User: How does this minibinder sit on its target, a bacterial putative pre-16S rRNA nuclease?

Target: MRIAALDVGEARIGVAVSDELGITAQGLGVVRRVGGRRDLEALAALLTPYAPSRLVVGLPLDMRGTEGAAAVRVRAFAERAAAHLALPLEFWDERLTTVAAERVLLEADMSRRRRREVVDKVAATLILQGYLARQP

Starting binder: HEVRVRIRVRRPLTEAQRRFVRALVRYYSEIFGQPLEVIFTPDAEVIIRVPASPKAERILESLRRIIRELF

The predicted pose of the binder on its target:
């Protein structure tokens, strides 16, 4: 049973999937957002071959643990994506990763578009890996 | 005893890249409950070590994959 995870950004969506045992995560790809249904269709094209059974979406809470404007937009997209994919949806709190703080510095150090996309894919991988590791 | 992986990257990592790898390794240590150590060599290698355990190889291979993809 595979689980899929998303790192939803304004320009790009990082995508990861688990192995069939739900133990380890790996990056699958990045969807470049153009808006609307086309983003959902691109996401489905990427995920359908893996037949995931659940969608996990990172939720960017603010420093106080509340939903700001970014989290509201992520939630809205995630709900449309889950409906489009016909998958159960679960959110994961991104604040708990110490890697999130260093991601900004890494992105500033990178000068190529392709490398930034790899960073987005890795972010989705880490969301999923954290989700999988916390399952009892 | 310890298990380790040696990861060759295309060029020596910058300080920002090393900080990211340290944060990544620390995150894995937290989520898997295992002490992980990372070493950066002058020869563009990243060495990661962990005590032997049933999860050790999966942890190291997951980290290897991410680091190879980034660098």
């Amino acid at each position: 049973m595979r689980i899929a995870a998303l790192d939803v950004g304004e320009a790009r969506i990082g995508v990861a999937v688990s192995d069939e045992l739900g133990i380890t995560a790996q990056g699958l790809g990045v969807v470049r957002r153009v808006g609307g249904r086309r983003d959902l269709e691109a996401l489905a094209a990427l995920l359908t071959p893996y037949a995931p059974s659940r969608l996990v979406v990172g939720l960017p809470l603010d420093m106080r643990g509340t939903e700001g404007a970014a989290a509201v937009r992520v939630r809205a997209f995630a709900e449309r994506a889950a409906a489009h994919l016909a998958l159960p949806l679960e959110f994961w709190d991104e604040r708990l990763t110490t890697v999130a703080a260093e991601r900004v510095l890494l992105e500033a150090d990178m000068s190529r578009r392709r490398r930034r996309e790899v960073v987005d894919k890795v972010a989705a991988t880490l969301i999923l890996q954290g989700y999988l590791a916390r399952q009892p | 005893h310890e298990v380790r992986v040696r990861i060759r990257v295309r060029r020596p990592l910058t300080e920002a890249q090393r900080r990211f790898v340290r944060a990544l390794v620390r995150y894995y240590s937290e989520i898997f409950g295992q002490p992980l150590e990372v070493i950066f060599t002058p020869d563009a290698e990243v060495i990661i070590r962990v005590p032997a355990s049933p999860k050790a190889e999966r942890i190291l291979e997951s980290l290897r994959r991410i680091i190879r993809e980034l660098f």

Reply: It binds in the model through two helices. In helix 1, F20 lies against target V99, E102, R103 and L106, while L24, Y27, Y28, I31 and F32 cover the region around target L126 and Q129. Helix 2 places R58 by target I23 and T24, and I66, E69 and L70 along target V118 to V122. These structures and all the binding effects that follow, however plausible, are predictions rather than measurements.

User: What does swapping the binder's Y to S at position 27 do?

Reply: It is predicted to weaken binding greatly. Y27 rests against target T97, V99 and L126 and hydrogen bonds to the backbone of L126 and G130. Serine is probably too short to do either job, though this variant cannot be placed reliably on the target. The starting design remains the running best.

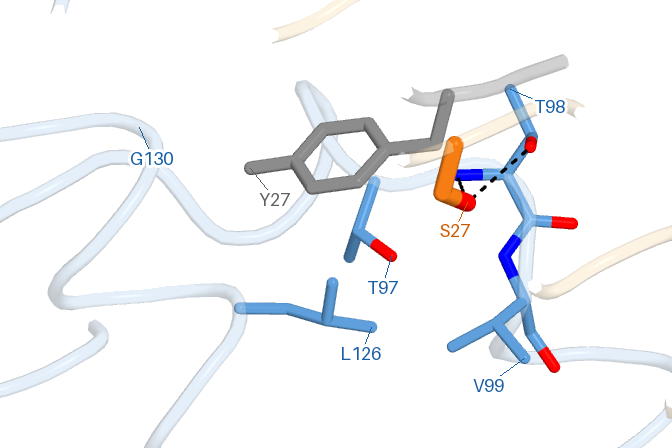
Y to S at position 27, with the old side chain gray, the new one orange and target residues, including T97, L126 and G130, blue. Only one of the repeated predictions is pictured each time, with dashes for its possible hydrogen bonds; only those that persist from model to model count as bonds in the text.

User: And Y to H at position 27?

Reply: That variant ranks lower and is dropped. Histidine still touches target V99 and forms a hydrogen bond to T98, but loses the backbone bonds to L126 and G130. Binder A23 also parts from target V99. The smaller ring apparently cannot span the site as tyrosine does.

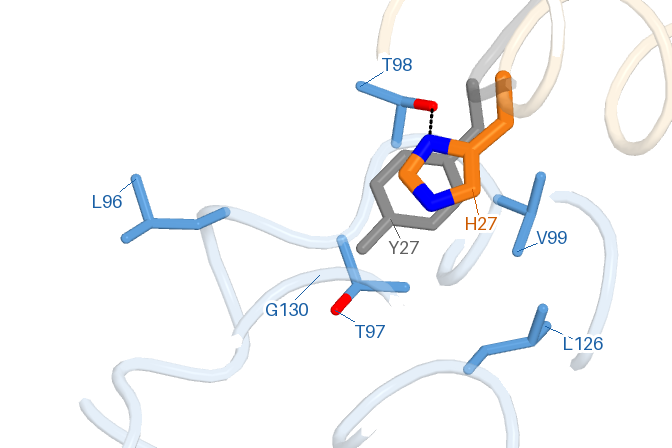
Y to H at position 27, with target T98, V99, L126 and G130.

User: What about R to T at position 10?

Reply: The ranking hardly moves, so R10 stays. This loop arginine sits near target R115, another positive charge, whereas threonine makes no lasting contact. Any repulsion relieved seems to matter little.

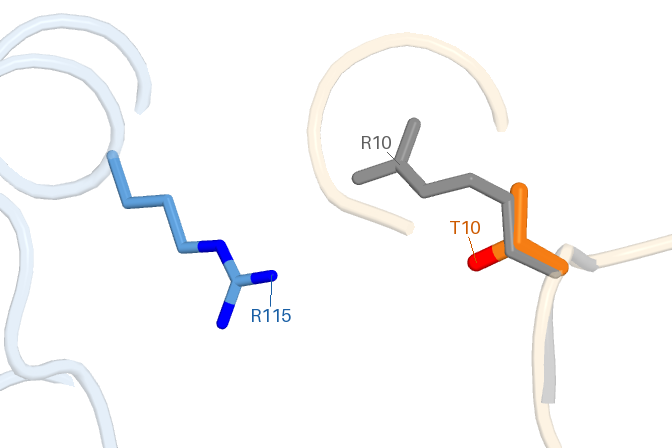
R to T at position 10, with target R115.

User: How does R to L at position 26 fare?

Reply: It ranks about level and is not kept. R26, in helix 1, only grazes target T98, and leucine finds no stable partner. Elsewhere, binder Q17 gains contact with target L106 while binder Y27 loses target T97.

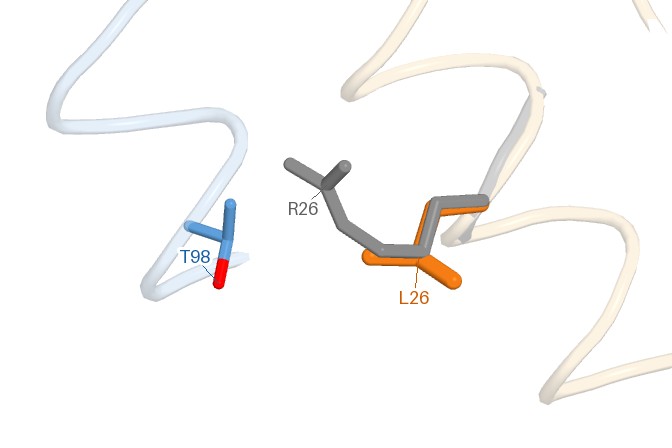
R to L at position 26, with target T98.

User: And T to N at position 14?

Reply: Predicted binding is essentially unchanged, and T14 stays. Both small polar side chains hydrogen bond from this loop to target D109, which may make them interchangeable. An added contact between binder S62 and target T24 brings no evident benefit.

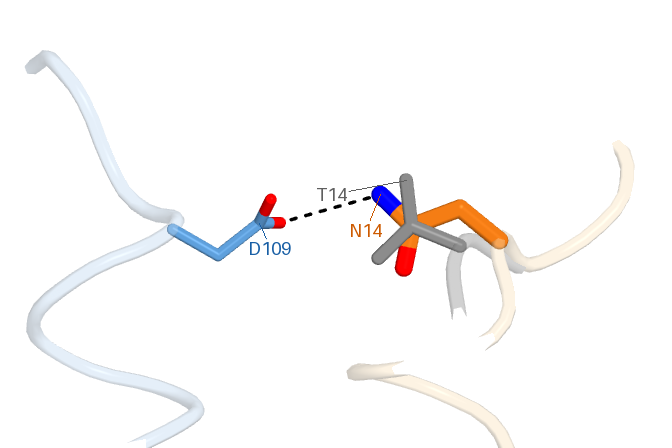
T to N at position 14, with target D109.

User: What happens with E to D at position 30?

Reply: It ranks about the same, leaving the running best as it is. The helix 1 glutamate just brushes target T98. Aspartate keeps the negative charge on a shorter side chain and makes no persistent contact, so there seems little to lose.

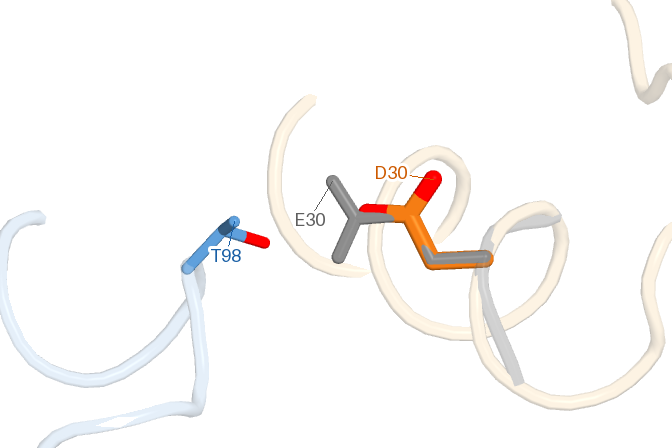
E to D at position 30, with target T98.

User: What about R to Y at position 58?

Reply: This swap is predicted to strengthen binding and joins the running best. In helix 2, arginine lies against target I23 and T24. Tyrosine keeps T24, reaches target Q129, and hydrogen bonds to both Q129 and the backbone of target A25. Its rigid ring and hydroxyl plausibly help by bridging two parts of the target. Binder Q17, R19 and A23 also gain packing against target L106, E102 and T98 respectively, while binder Y27 loses target T97.

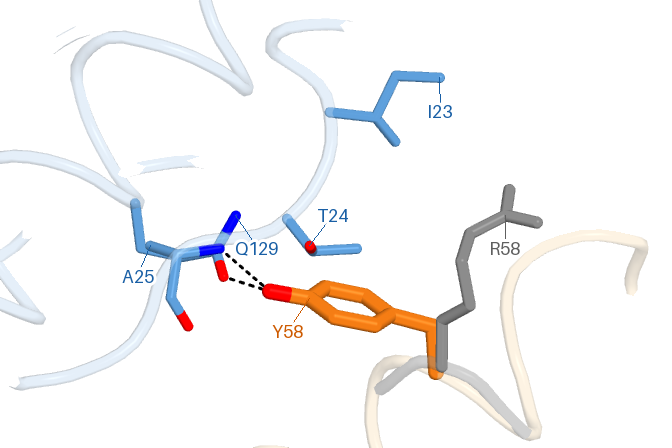
R to Y at position 58, with target I23, T24, A25 and Q129.

User: On that design, what does Q to E at position 17 do?

Reply: The variant ranks lower, so Q17 stays. The helix 1 glutamine rests on target L106, but with glutamate the binder adopts a different pose, and the new side chain only skims target R114. A charge may be less welcome than a neutral amide on this part of the target.

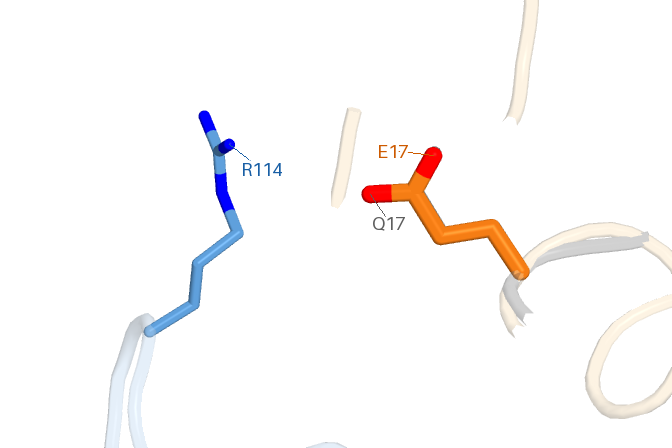
Q to E at position 17, with target R114 and the old binder laid onto the new pose.

User: And Y to M at position 27?

Reply: Predicted binding is much weaker, and the swap is discarded. In the running best, Y27 touches target L96, V99 and L126 and bonds to the L126 backbone. Methionine retains only the packing against L126, and binder A23 and I31 lose target T98 and G130 respectively. A flexible hydrophobic chain seems a poor substitute for a ring with a hydroxyl.

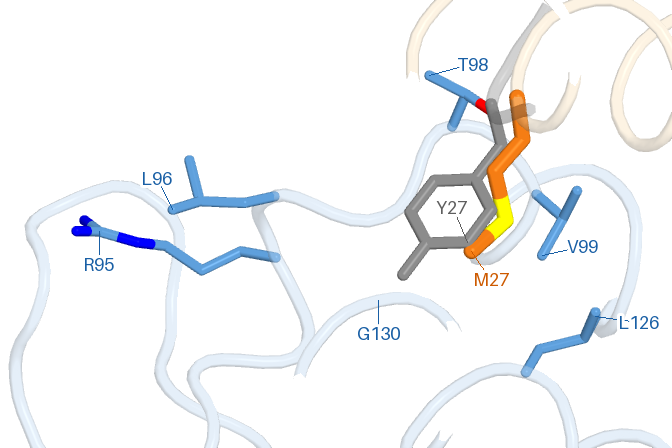
Y to M at position 27, with target L96, V99, L126 and G130.

User: How about E to K at position 69?

Reply: It ranks far lower and is dropped. E69, in helix 2, leans on target V118 and forms a salt bridge with target K121. Lysine reverses the charge and probably repels K121. The binder takes another pose, with K69 hydrogen bonding to the backbone of target G27.

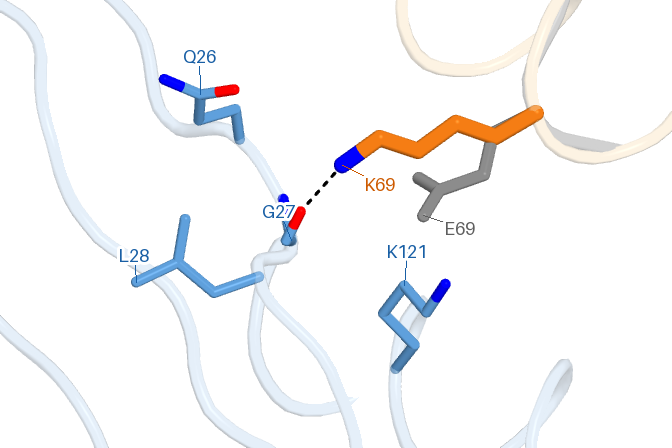
E to K at position 69, with target G27 and K121 and the old binder laid onto the new pose.

User: What does R to S at position 26 do?

Reply: It leaves predicted binding about where it is, so R26 remains. Serine, like leucine, gives up only a glancing touch on target T98, suggesting that this side chain contributes little in this design.

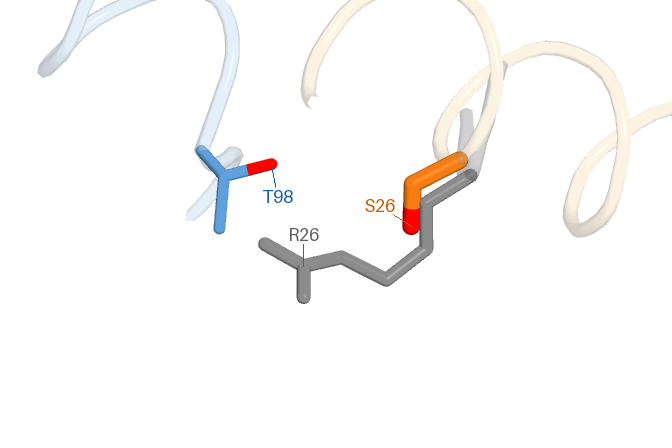
R to S at position 26, with target T98.

User: And E to L at position 69?

Reply: This is predicted to weaken binding sharply, so E69 stays. Leucine touches target V118 and K121 but cannot form the salt bridge. The pose shifts: binder F20 picks up target V104, E107 and A108, while binder Q17 and R19 lose target L106 and E102 respectively. Together with the lysine variant, this suggests that the negative charge matters here.

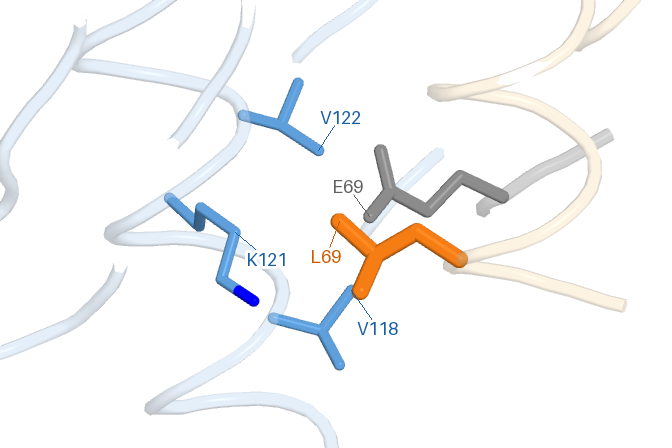
E to L at position 69, with target V118, K121 and V122.

User: What about I to E at position 31?

Reply: The variant ranks far below the running best and is set aside. Isoleucine in helix 1 fits against target Q129, G130 and A133. Glutamate, in a changed pose, scarcely reaches target T98, Q129 and A133. Glycine and alanine offer no charged partner, so this patch likely prefers a hydrophobic side chain.

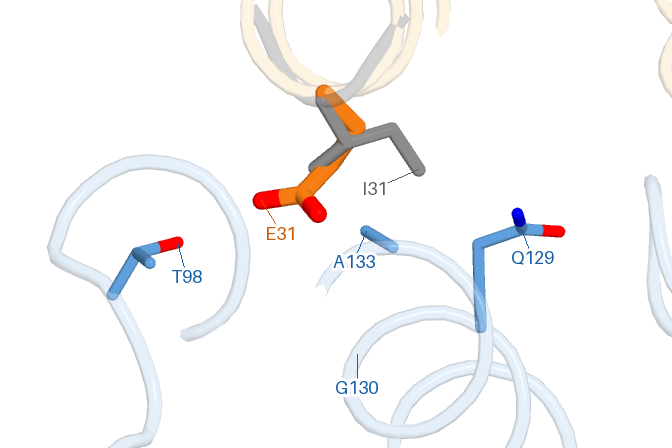
I to E at position 31, with target T98, Q129, G130 and A133 and the old binder laid onto the new pose.

User: How does A to V at position 23 fare?

Reply: It ranks lower, and alanine stays. Both meet target T98, V99 and E102 from helix 1. With valine, binder Y27 gains target T97 and binder Y58 gains target I23, but Y58 loses its bond to target A25 and binder Q17 leaves target L106. The extra bulk may nudge the binder out of its fit.

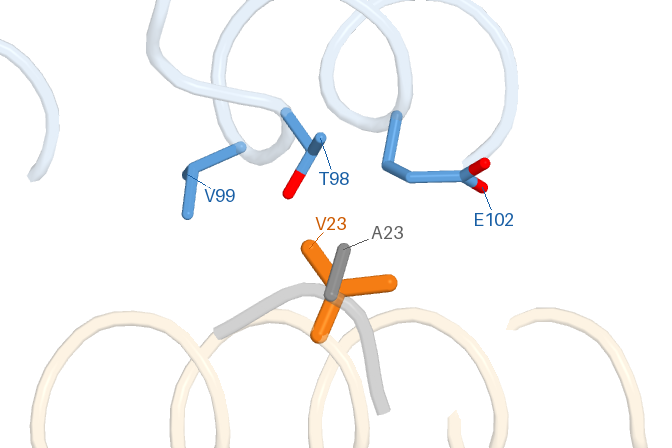
A to V at position 23, with target T98, V99 and E102.

User: And E to A at position 30?

Reply: This variant ranks higher and becomes the running best, carrying Y58 with it. Neither side chain holds a contact with the target, so direct contacts do not explain the gain. Nearby, binder R26 takes over from R19 in the salt bridge to target E102, binder Y27 regains target T97, and binder A23 loses target T98. Since aspartate makes no real difference in the starting design, removing the charge may be what helps, perhaps by freeing R26.

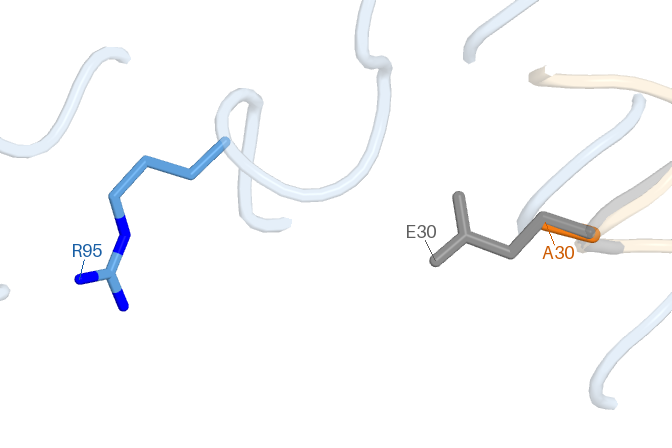
E to A at position 30, with target R95.

User: With A30 in place, what does Q to E at position 17 do?

Reply: It is predicted to weaken binding greatly and is not kept. Glutamate preserves glutamine's contact with target L106 but sits near the negative target D109, which probably repels it. The salt bridge from binder R26 disappears, and binder F20 and Y28 lose target V99 and Q129 respectively.

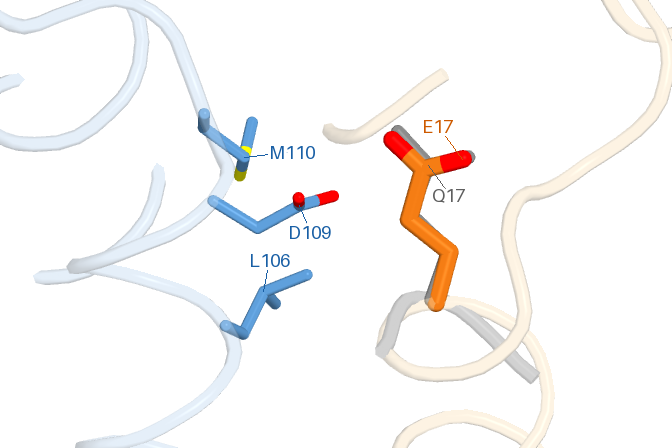
Q to E at position 17, with target L106, D109 and M110.

User: What about L to V at position 70?

Reply: Predicted binding weakens, so L70 stays. From helix 2, leucine covers target V118, V119 and V122, while valine reaches only V118 and seems too short for this hydrophobic patch. Binder Y58 gains target I23 but loses its hydrogen bonds, and binder F20 loses target V99.

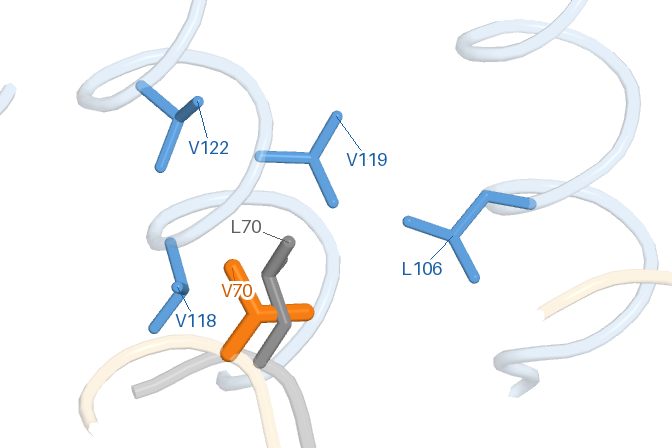
L to V at position 70, with target V118, V119 and V122.

User: And Y to F at position 27?

Reply: It ranks far lower, and tyrosine is retained. Phenylalanine still lies against target T97 and L126, but without the hydroxyl it cannot bond to the backbone of L126 and G130. Those bonds look central to tyrosine's role, which also fits the serine, histidine and methionine outcomes.

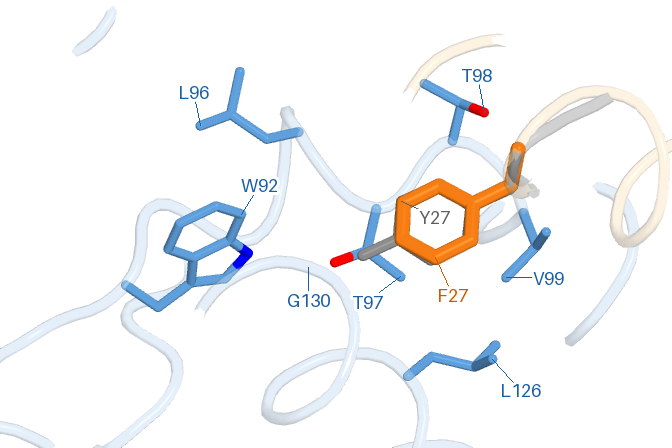
Y to F at position 27, with target T97, L126 and G130.

User: What does L to M at position 36 do?

Reply: The ranking is much the same, and L36 stays. Neither hydrophobic side chain engages the target steadily from this loop, which probably explains the indifference.

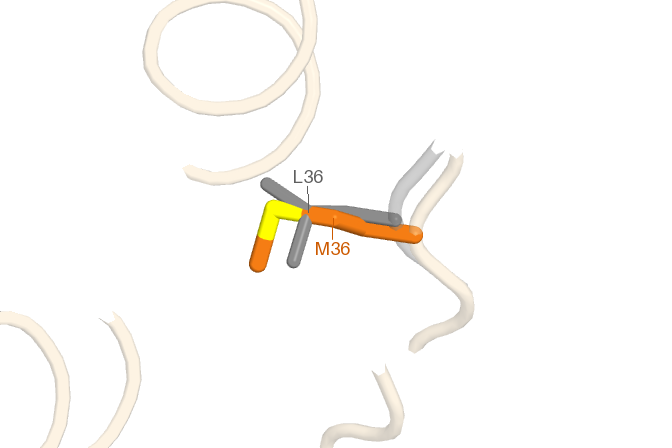
L to M at position 36, with no target residue close enough to be drawn.

User: Which design is best overall?

Reply: The one combining R to Y at position 58 with E to A at position 30. It ranks far higher than the start, and its interface is predicted with confidence.

Final binder: HEVRVRIRVRRPLTEAQRRFVRALVRYYSAIFGQPLEVIFTPDAEVIIRVPASPKAEYILESLRRIIRELF

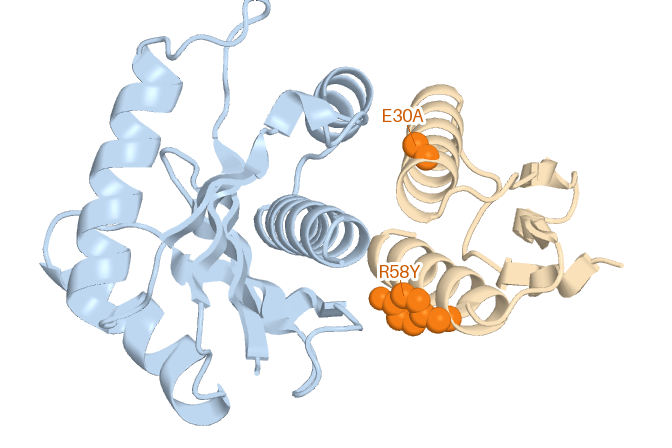
The final complex, with the target pale blue, the binder pale orange and the changed side chains, Y58 and A30, as orange spheres.

User: So what does this target want from a binder?

Reply: The predictions favor tyrosines that both pack and hydrogen bond: Y27 to the backbone of target L126 and G130, and Y58 to target Q129 and the A25 backbone. They favor hydrophobic side chains with enough reach, I31 against target G130 and A133 and L70 across target V118, V119 and V122. Binder F20, L24 and I66 add packing, though no swap tests them.

They also favor a negative E69 opposite target K121, a neutral Q17 near target L106 and D109, a small A23, and alanine over an acidic residue at position 30. Binder positions 10, 14 and 36 tolerate the swaps tried. So does 26, although those variants precede its salt bridge to target E102.

The predictions argue against replacing Y27, even with phenylalanine, removing the negative charge at 69, placing glutamate at 17 or 31, enlarging A23 or shortening L70.